Mutating a nanobody against a Rikenellaceae DUF4251 domain-containing protein

Target sequence: MKKLFLSILMVSLVATVAAQDYTKKEVRDEKRTERQQAMVQQLTNALKTHNFTFSASQMTPQFMGPQQALNQWNNYVSVYPGYLEVSLPYVSVAQNVTTVPKRIEINTVRFNFWEDMNSGSQWTLVFQTEWGDVKYVFHLNYDINNGMATLTLVPNMGNTVSYTGTIQAN

Starting nanobody, numbered sequentially like the target: EVQLVESGGGQVETGGSLRLSCQASGSIDEILLLAWFRQRPGKEREFVATIIFAAGIKTYGSSVKGRFTISRDNAKSTVYLQMNSLKPEDTAVYYCYAFGISGDSWGQGTQVTVSS

Modelled complex:
Amino acid sequence: MKKLFLSILMVSLVATVAAQDYTKKEVRDEKRTERQQAMVQQLTNALKTHNFTFSASQMTPQFMGPQQALNQWNNYVSVYPGYLEVSLPYVSVAQNVTTVPKRIEINTVRFNFWEDMNSGSQWTLVFQTEWGDVKYVFHLNYDINNGMATLTLVPNMGNTVSYTGTIQAN
Amino acid sequence: EVQLVESGGGQVETGGSLRLSCQASGSIDEILLLAWFRQRPGKEREFVATIIFAAGIKTYGSSVKGRFTISRDNAKSTVYLQMNSLKPEDTAVYYCYAFGISGDSWGQGTQVTVSS
């Protein structure tokens, strides 16, 4: 009886402390989840309203050339309602010539979306513009689960280049 | 210069399926992406699906995602649109569009009619 009472009290105390620790972790996890969901909602609204910036941290030419790390301060696509700004590195490839680095600099009020859609964990935008004598199709995909975005640039006068990075609301 | 010929349109019941074909000819090596657009009665032309050739990336309009599939057969210079679970709202003229080095090209369209 005396050892049984002590054992029951010890088990009860341990169970109470474990339940309290579990409750604190649960509250912390819920707060992180709520903040994460709020950020996802903000980005989803920015994508839906076409008011966001894609910042590139890596470039991948689609047929030849190495991946390159990028400075996100200078390498971006900013989309506003009625305005598009692009500043990206680019690599052109010519027959029998070494790859030539270039920059794509676009500032225009003339662009249009083919589609924007949400499909579970993915948000995809496809839009087009013409700058100079070159037409561009942009394919932007955002993966909510890993927070990564991929932009694929298809100029009609050159090779396709992909970029990975992040999206922020404007 | 690229020429596009659509085929495979027709009439089908709600819930049915159709497969559209877009056969490209001419300067087909210049094609960088191919897309399907449609024009529903009384509406502007709208995006349906696209495939970027170099990356193999496929994208679908929100109204058709999960029901339509774009694919290509390089040997036949043809891109397909498989349309499943068709609805009356899918009734439209479907246009093939090619984007490439010589600019862009449109097909003349194929009618799809989905009856109740």

All structures and binding effects described here were predicted by computation, and none was measured.

Step 1. In the nanobody, leucine 33 was changed to glycine and phenylalanine 99 to isoleucine. Leu33, in CDR1, had touched target Trp114 and Val137, while Phe99, in CDR3, had covered target Lys135, Tyr136, Val137, Val154 and Asn156. The variant underperformed the starting design in silico and was dropped. It could not be placed reliably, perhaps because both mutations removed bulk from one hydrophobic patch.

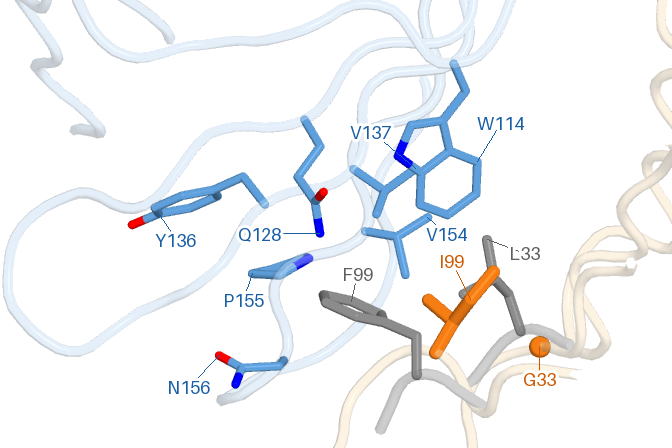
Leucine 33 to glycine and phenylalanine 99 to isoleucine, overlaid on the earlier pose near target Trp114, Val137 and Val154, with old side chains gray, new ones orange and target residues blue. Throughout, dashed lines are the polar contacts of just the one model drawn; a bond that most other predictions lack is treated as absent in the text.

Step 2. Isoleucine 52 to threonine was paired with tyrosine 97 to arginine. Ile52, in CDR2, had rested on target His139 and Val154, and Tyr97, in CDR3, on target Trp114. The pair came out far behind in the prediction, with no dependable binding geometry. Either polar replacement could have disrupted the packing.

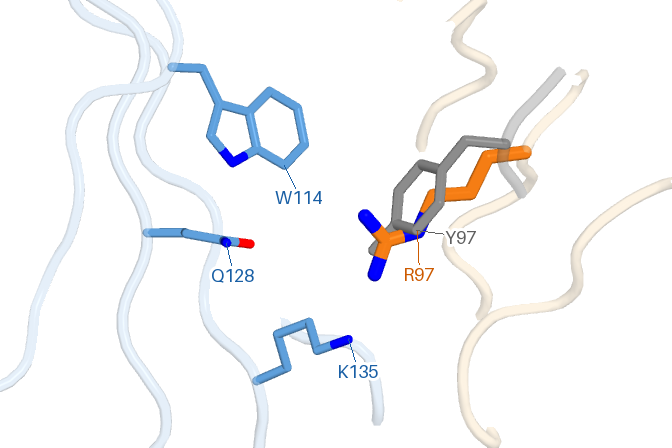
Tyrosine 97 to arginine, with target Trp114, Gln128 and Lys135.

Step 3. Phenylalanine 99 to alanine accompanied glycine 100 to proline. Beside the broad contact made by Phe99, Gly100 had only grazed target Asn156. The combination was predicted to be strongly deleterious, and its placement was uncertain. Losing the ring may have left a gap, or proline may have constrained CDR3 unfavorably.

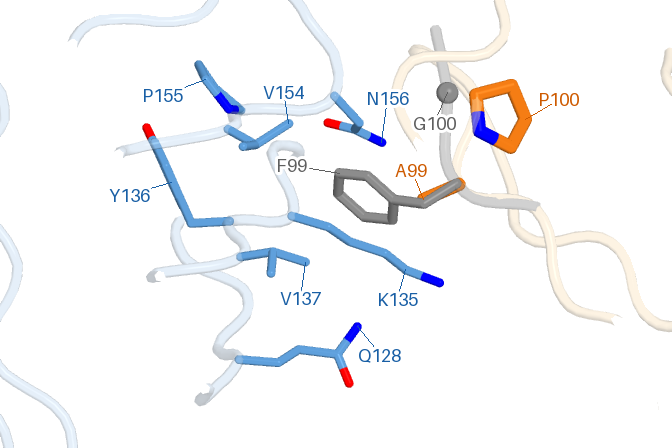
Phenylalanine 99 to alanine and glycine 100 to proline, overlaid on the earlier pose near target Val137, Val154 and Asn156.

Step 4. The mutations were alanine 55 to valine in CDR2 and isoleucine 101 to valine in CDR3. Ala55 had touched target Gln62, and Ile101 had brushed target Asn156 and Met157. The predicted effect was neutral, so the starting design remained the current lead. Val55 still met Gln62 and Val101 still brushed Asn156, although nanobody Ile57 lost target His139. Both sites apparently tolerated modest changes in size.

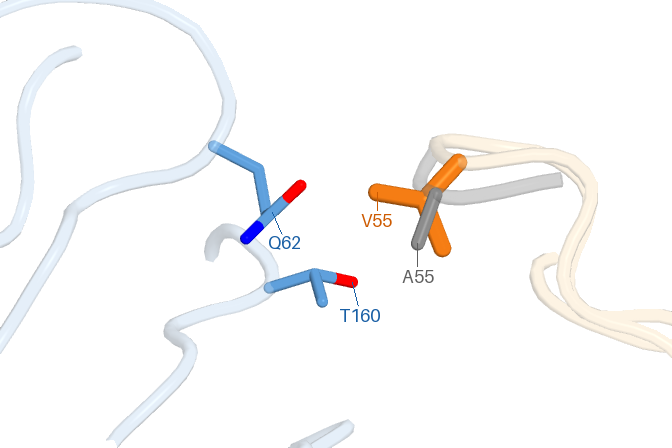
Alanine 55 to valine, with target Gln62 and Thr160.

Step 5. Tyrosine 97 to glutamine altered the residue lying against target Trp114, and phenylalanine 99 to tyrosine added a hydroxyl to the ring over target Val137 and Val154. This variant badly underperformed in silico. No convincing complex emerged, possibly because aromatic packing was lost at 97 or a polar group was buried at 99.

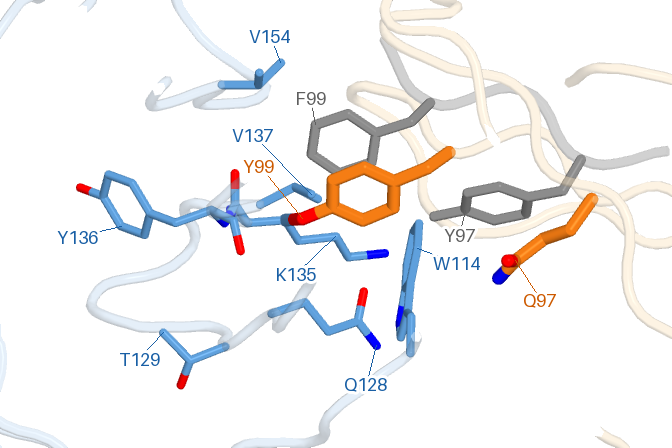
Tyrosine 97 to glutamine and phenylalanine 99 to tyrosine, with target Trp114, Val137 and Val154.

Step 6. Isoleucine 52 to methionine, made alone, replaced the side chain against target His139 and Val154. The prediction put it far behind the current lead, without a reliable pose. Since methionine is also hydrophobic, the site probably depended on the compact, branched shape of isoleucine.

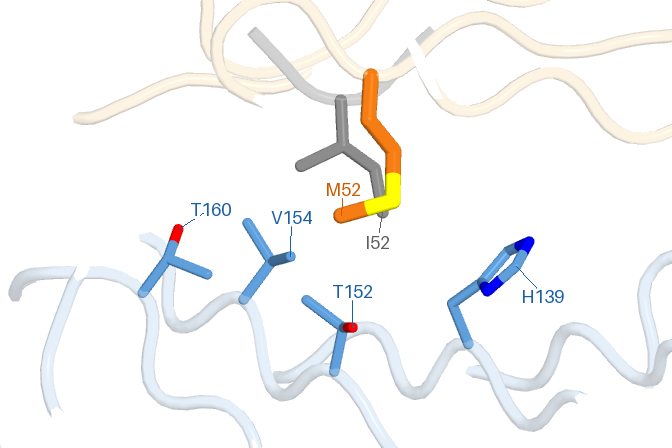
Isoleucine 52 to methionine, with target His139, Thr152 and Val154.

Step 7. Isoleucine 57 to threonine was combined with tyrosine 97 to aspartate. Ile57, in CDR2, had contacted target His139 and Thr152, and Tyr97 had met target Trp114. The pair was predicted to be highly deleterious, leaving the binding mode unresolved. Both mutations exchanged packing surface for smaller polar groups, and either could have been responsible.

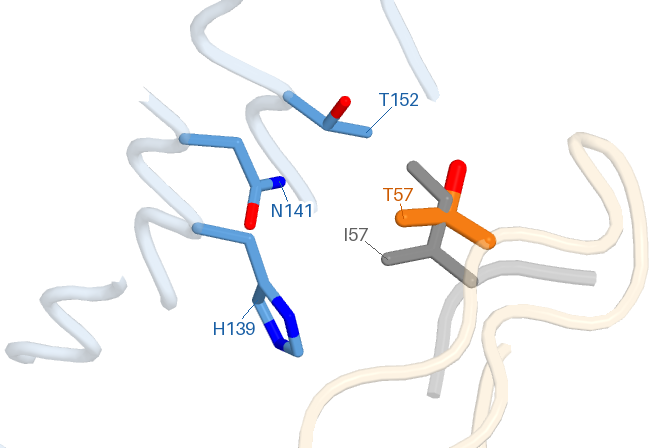
Isoleucine 57 to threonine, with target His139, Asn141 and Thr152.

Step 8. In CDR1, glutamate 30 was changed to aspartate and leucine 32 to asparagine. Glu30 had no consistent partner, whereas Leu32 had leaned on target Val154 and Asn156. The variant came out ahead in the prediction and became the current lead. Asn32 retained Val154 and hydrogen bonded to the backbone of target Pro155 and Gly158, while nanobody Thr59 lost target Thr124. Asp30 found no partner. An amide suited to exposed backbone was the likelier explanation, though neither mutation was tested alone.

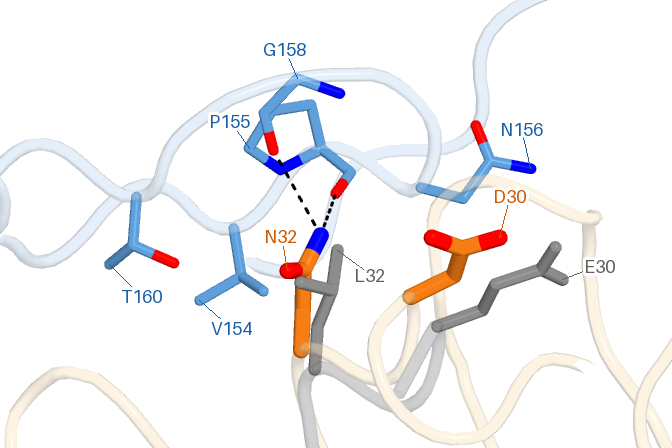
Glutamate 30 to aspartate and leucine 32 to asparagine, with target Val154, Pro155 and Gly158.

Step 9. Tyrosine 97 to glycine and glycine 100 to arginine came next. Tyr97 had lain against target Trp114, and Gly100 had skimmed target Asn156 and Met157. The result greatly underperformed the current lead in silico and had no trustworthy pose. Every replacement of Tyr97 had fared similarly, suggesting that its ring mattered, although each had a companion mutation.

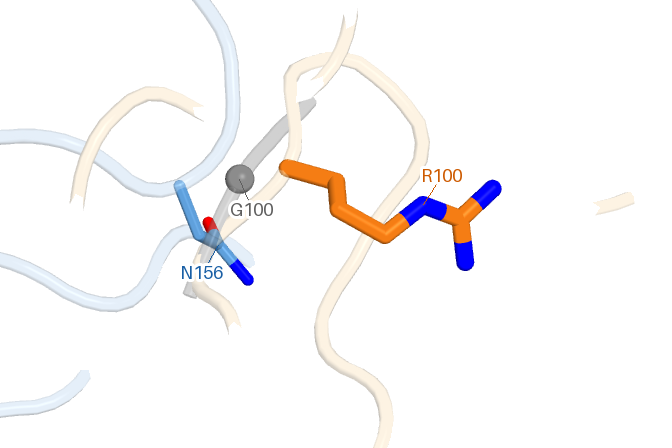
Glycine 100 to arginine, with target Asn156.

Step 10. Alanine 55 to serine was joined by phenylalanine 99 to tyrosine. Ala55 had touched target Gln62, and Phe99 had spanned target Lys135 to Val137 and Val154 to Asn156. A strongly deleterious effect was predicted, and the nanobody could not be positioned with confidence. Tyr99 was shared with step 5, making its hydroxyl the main suspect.

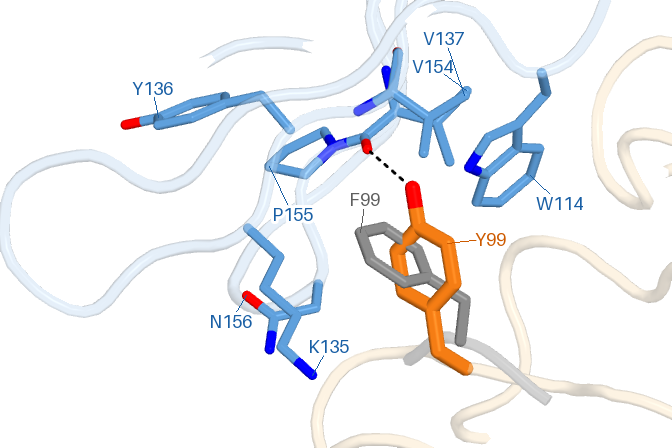
Phenylalanine 99 to tyrosine, with target Val137, Val154 and Pro155.

Step 11. Serine 102 to glycine and glycine 103 to aspartate changed two CDR3 residues that had made only glancing contact with target Asn156. The pair outperformed the current lead in silico and replaced it. Gly102 formed a backbone-to-backbone hydrogen bond with Asn156, while Asp103 stayed marginal. Glycine's flexibility may have let the loop approach more closely, but the two contributions were not separated.

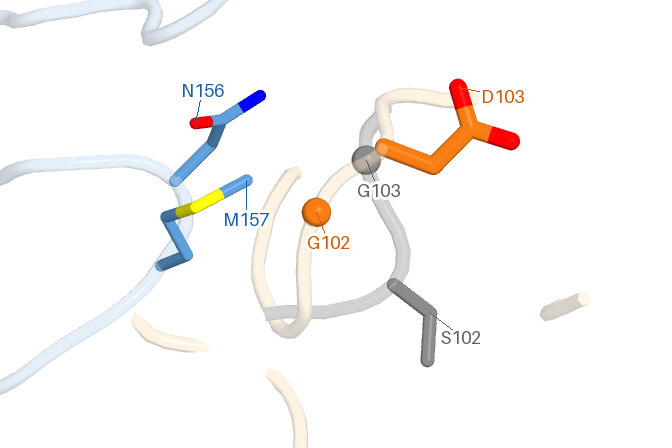
Serine 102 to glycine and glycine 103 to aspartate, with target Asn156 and Met157.

Step 12. Alanine 55 to threonine was made alone, at a residue that by then lacked steady target contact. It was predicted to be beneficial and was carried forward. Thr55 reached target Gln62, while nanobody Thr59 gained target Glu115 and Ile57 lost target Thr152. The larger side chain probably bridged a small gap, although valine had brought no gain in the earlier background of step 4.

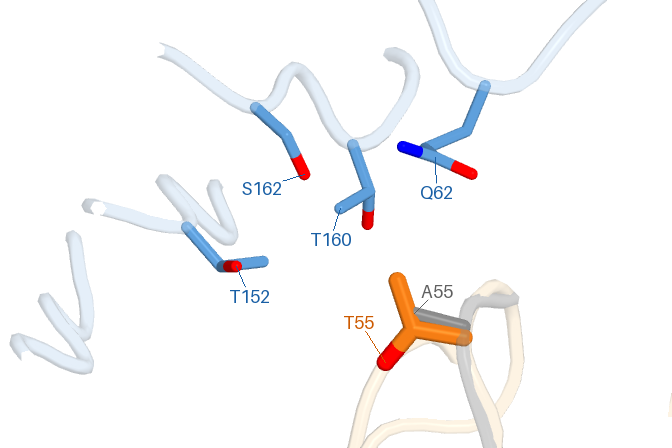
Alanine 55 to threonine, with target Gln62, Thr152 and Thr160.

Step 13. Lysine 58 to isoleucine changed a CDR2 residue with no lasting target contact. The variant came out level in the prediction and was not kept. Ile58 also lacked a partner, consistent with a position outside the interface. Nanobody Thr59 lost target Glu115 and Val126, and Ser62 lost its hydrogen bond to Glu115, without evident cost.

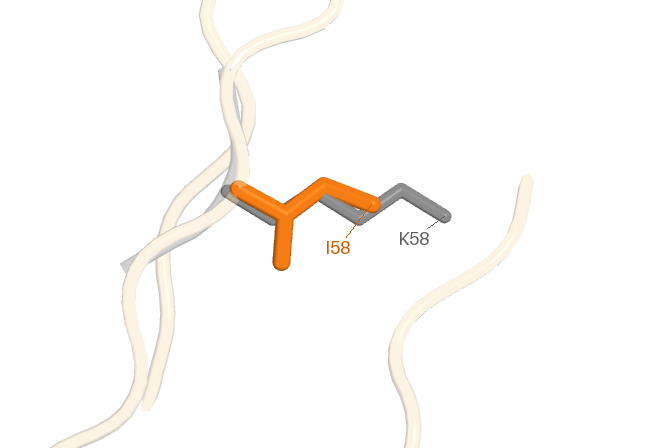
Lysine 58 to isoleucine, with no target residue near enough to draw.

Step 14. Glycine 100 to isoleucine was paired with isoleucine 101 to threonine. Gly100 had grazed target Asn156, and Ile101 now shared a backbone hydrogen bond with it. The predicted effect was neutral, and the current lead stood. Both new residues merely brushed Asn156, suggesting that the lost bond was dispensable and the added bulk found little to contact.

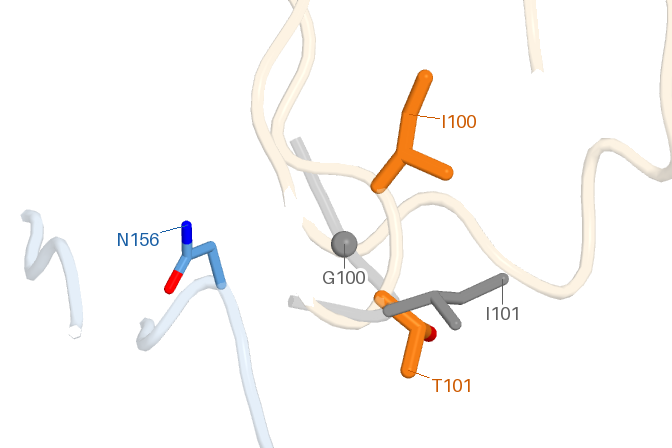
Glycine 100 to isoleucine and isoleucine 101 to threonine, with target Asn156.

Step 15. Phenylalanine 99 to leucine accompanied isoleucine 101 to threonine. Phe99 had covered target Val137, Val154, Pro155 and Asn156, and the Ile101 backbone had bonded to Asn156. In silico, the variant matched the current lead without displacing it. Leu99 kept the same partners, implying that aromaticity was not essential there. Thr101 again lost the backbone bond, and nanobody Tyr97 lost a hydrogen bond to target Gln128, perhaps offset by a new salt bridge from Asp103 to target Lys135.

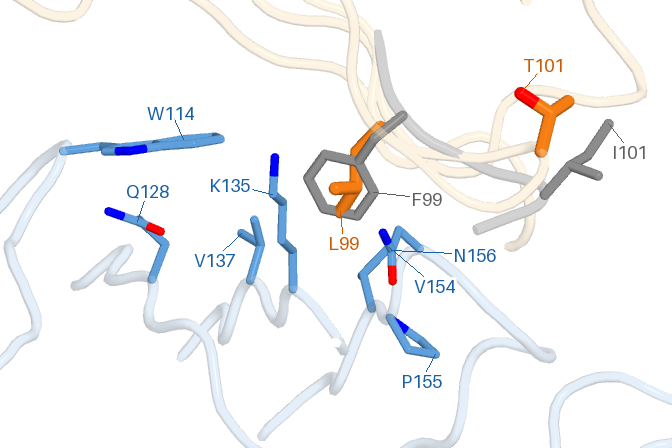
Phenylalanine 99 to leucine and isoleucine 101 to threonine, with target Val137, Val154 and Asn156.

Step 16. Asparagine 32 to lysine was combined with phenylalanine 99 to leucine. Asn32 had bonded to the backbone of target Pro155 and Gly158, and Phe99 had occupied the patch around target Val137. The pair was predicted to be neutral and was set aside. Lys32 kept the Gly158 bond and lay against target Asn156, while Leu99 met target Lys135, Val137 and Asn156. Despite shifts elsewhere, a hydrogen bond donor at 32 and a hydrophobe at 99 apparently sufficed.

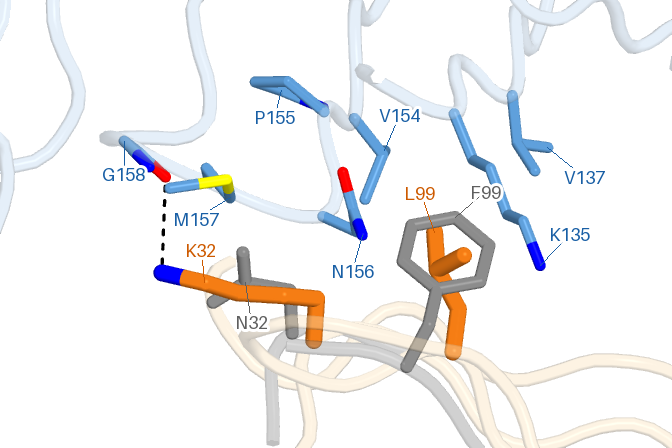
Asparagine 32 to lysine and phenylalanine 99 to leucine, with target Val137, Asn156 and Gly158.

Step 17. Glycine 100 to threonine and isoleucine 101 to leucine altered the residues that had, respectively, grazed target Asn156 and bonded to its backbone. The variant came out behind in the prediction and was dropped. Both new residues made backbone hydrogen bonds to Asn156, and Leu101 reached target Met157. Nanobody Lys65 gained a bond to target Ser119, but Tyr97 lost target Gln128 and Thr59 lost target Glu115. These contacts did not clearly explain the decline.

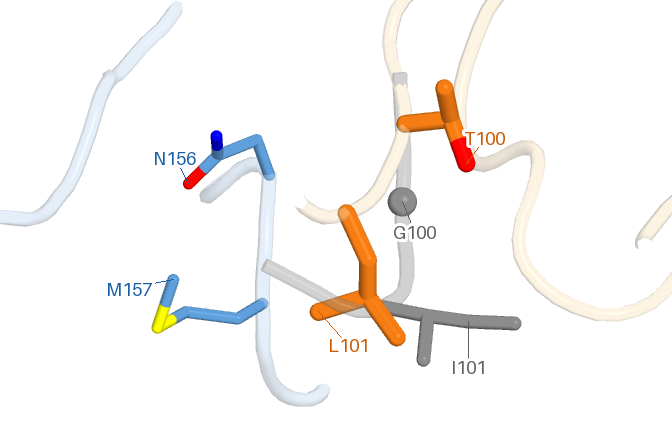
Glycine 100 to threonine and isoleucine 101 to leucine, with target Asn156 and Met157.

The best design was that of step 12, carrying Asp30, Asn32, Thr55, Gly102 and Asp103. It far outperformed the starting nanobody in silico, with a confidently modelled interface.

Final sequence: EVQLVESGGGQVETGGSLRLSCQASGSIDDINLLAWFRQRPGKEREFVATIIFATGIKTYGSSVKGRFTISRDNAKSTVYLQMNSLKPEDTAVYYCYAFGIGDDSWGQGTQVTVSS

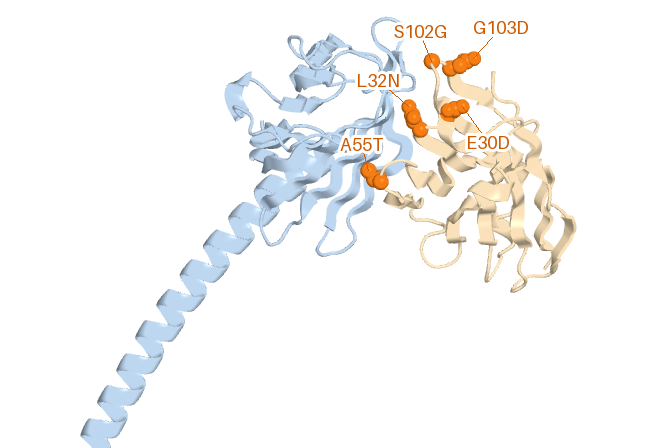
The whole final complex, with the target pale blue, the nanobody pale orange and side chains that differ from the start as orange spheres.

The predictions favored a hydrophobic core against the target's strands. Nanobody Leu33, Tyr97 and framework Phe37 and Phe47 gathered around target Trp114. Branched Ile52 and Ile57 met target His139, and phenylalanine or leucine at 99 suited the patch around target Val137. Nanobody Thr59 added a hydrogen bond to His139, and Asp104 a salt bridge to target Lys135.

Around this core, the predictions favored polar contacts with the target's 155 to 158 segment: a donor such as asparagine at nanobody position 32, and glycine at 102, alongside Asp103, for backbone pairing with target Asn156. Threonine at 55 was favored beside target Gln62.

The clearest mutation to avoid was isoleucine 52 to methionine. On the weaker evidence of paired mutations, the predictions also disfavored replacing Tyr97, shrinking Leu33 or Ile57, and placing tyrosine, alanine or isoleucine at 99. Changes at 58, 100 and 101 offered no predicted gain.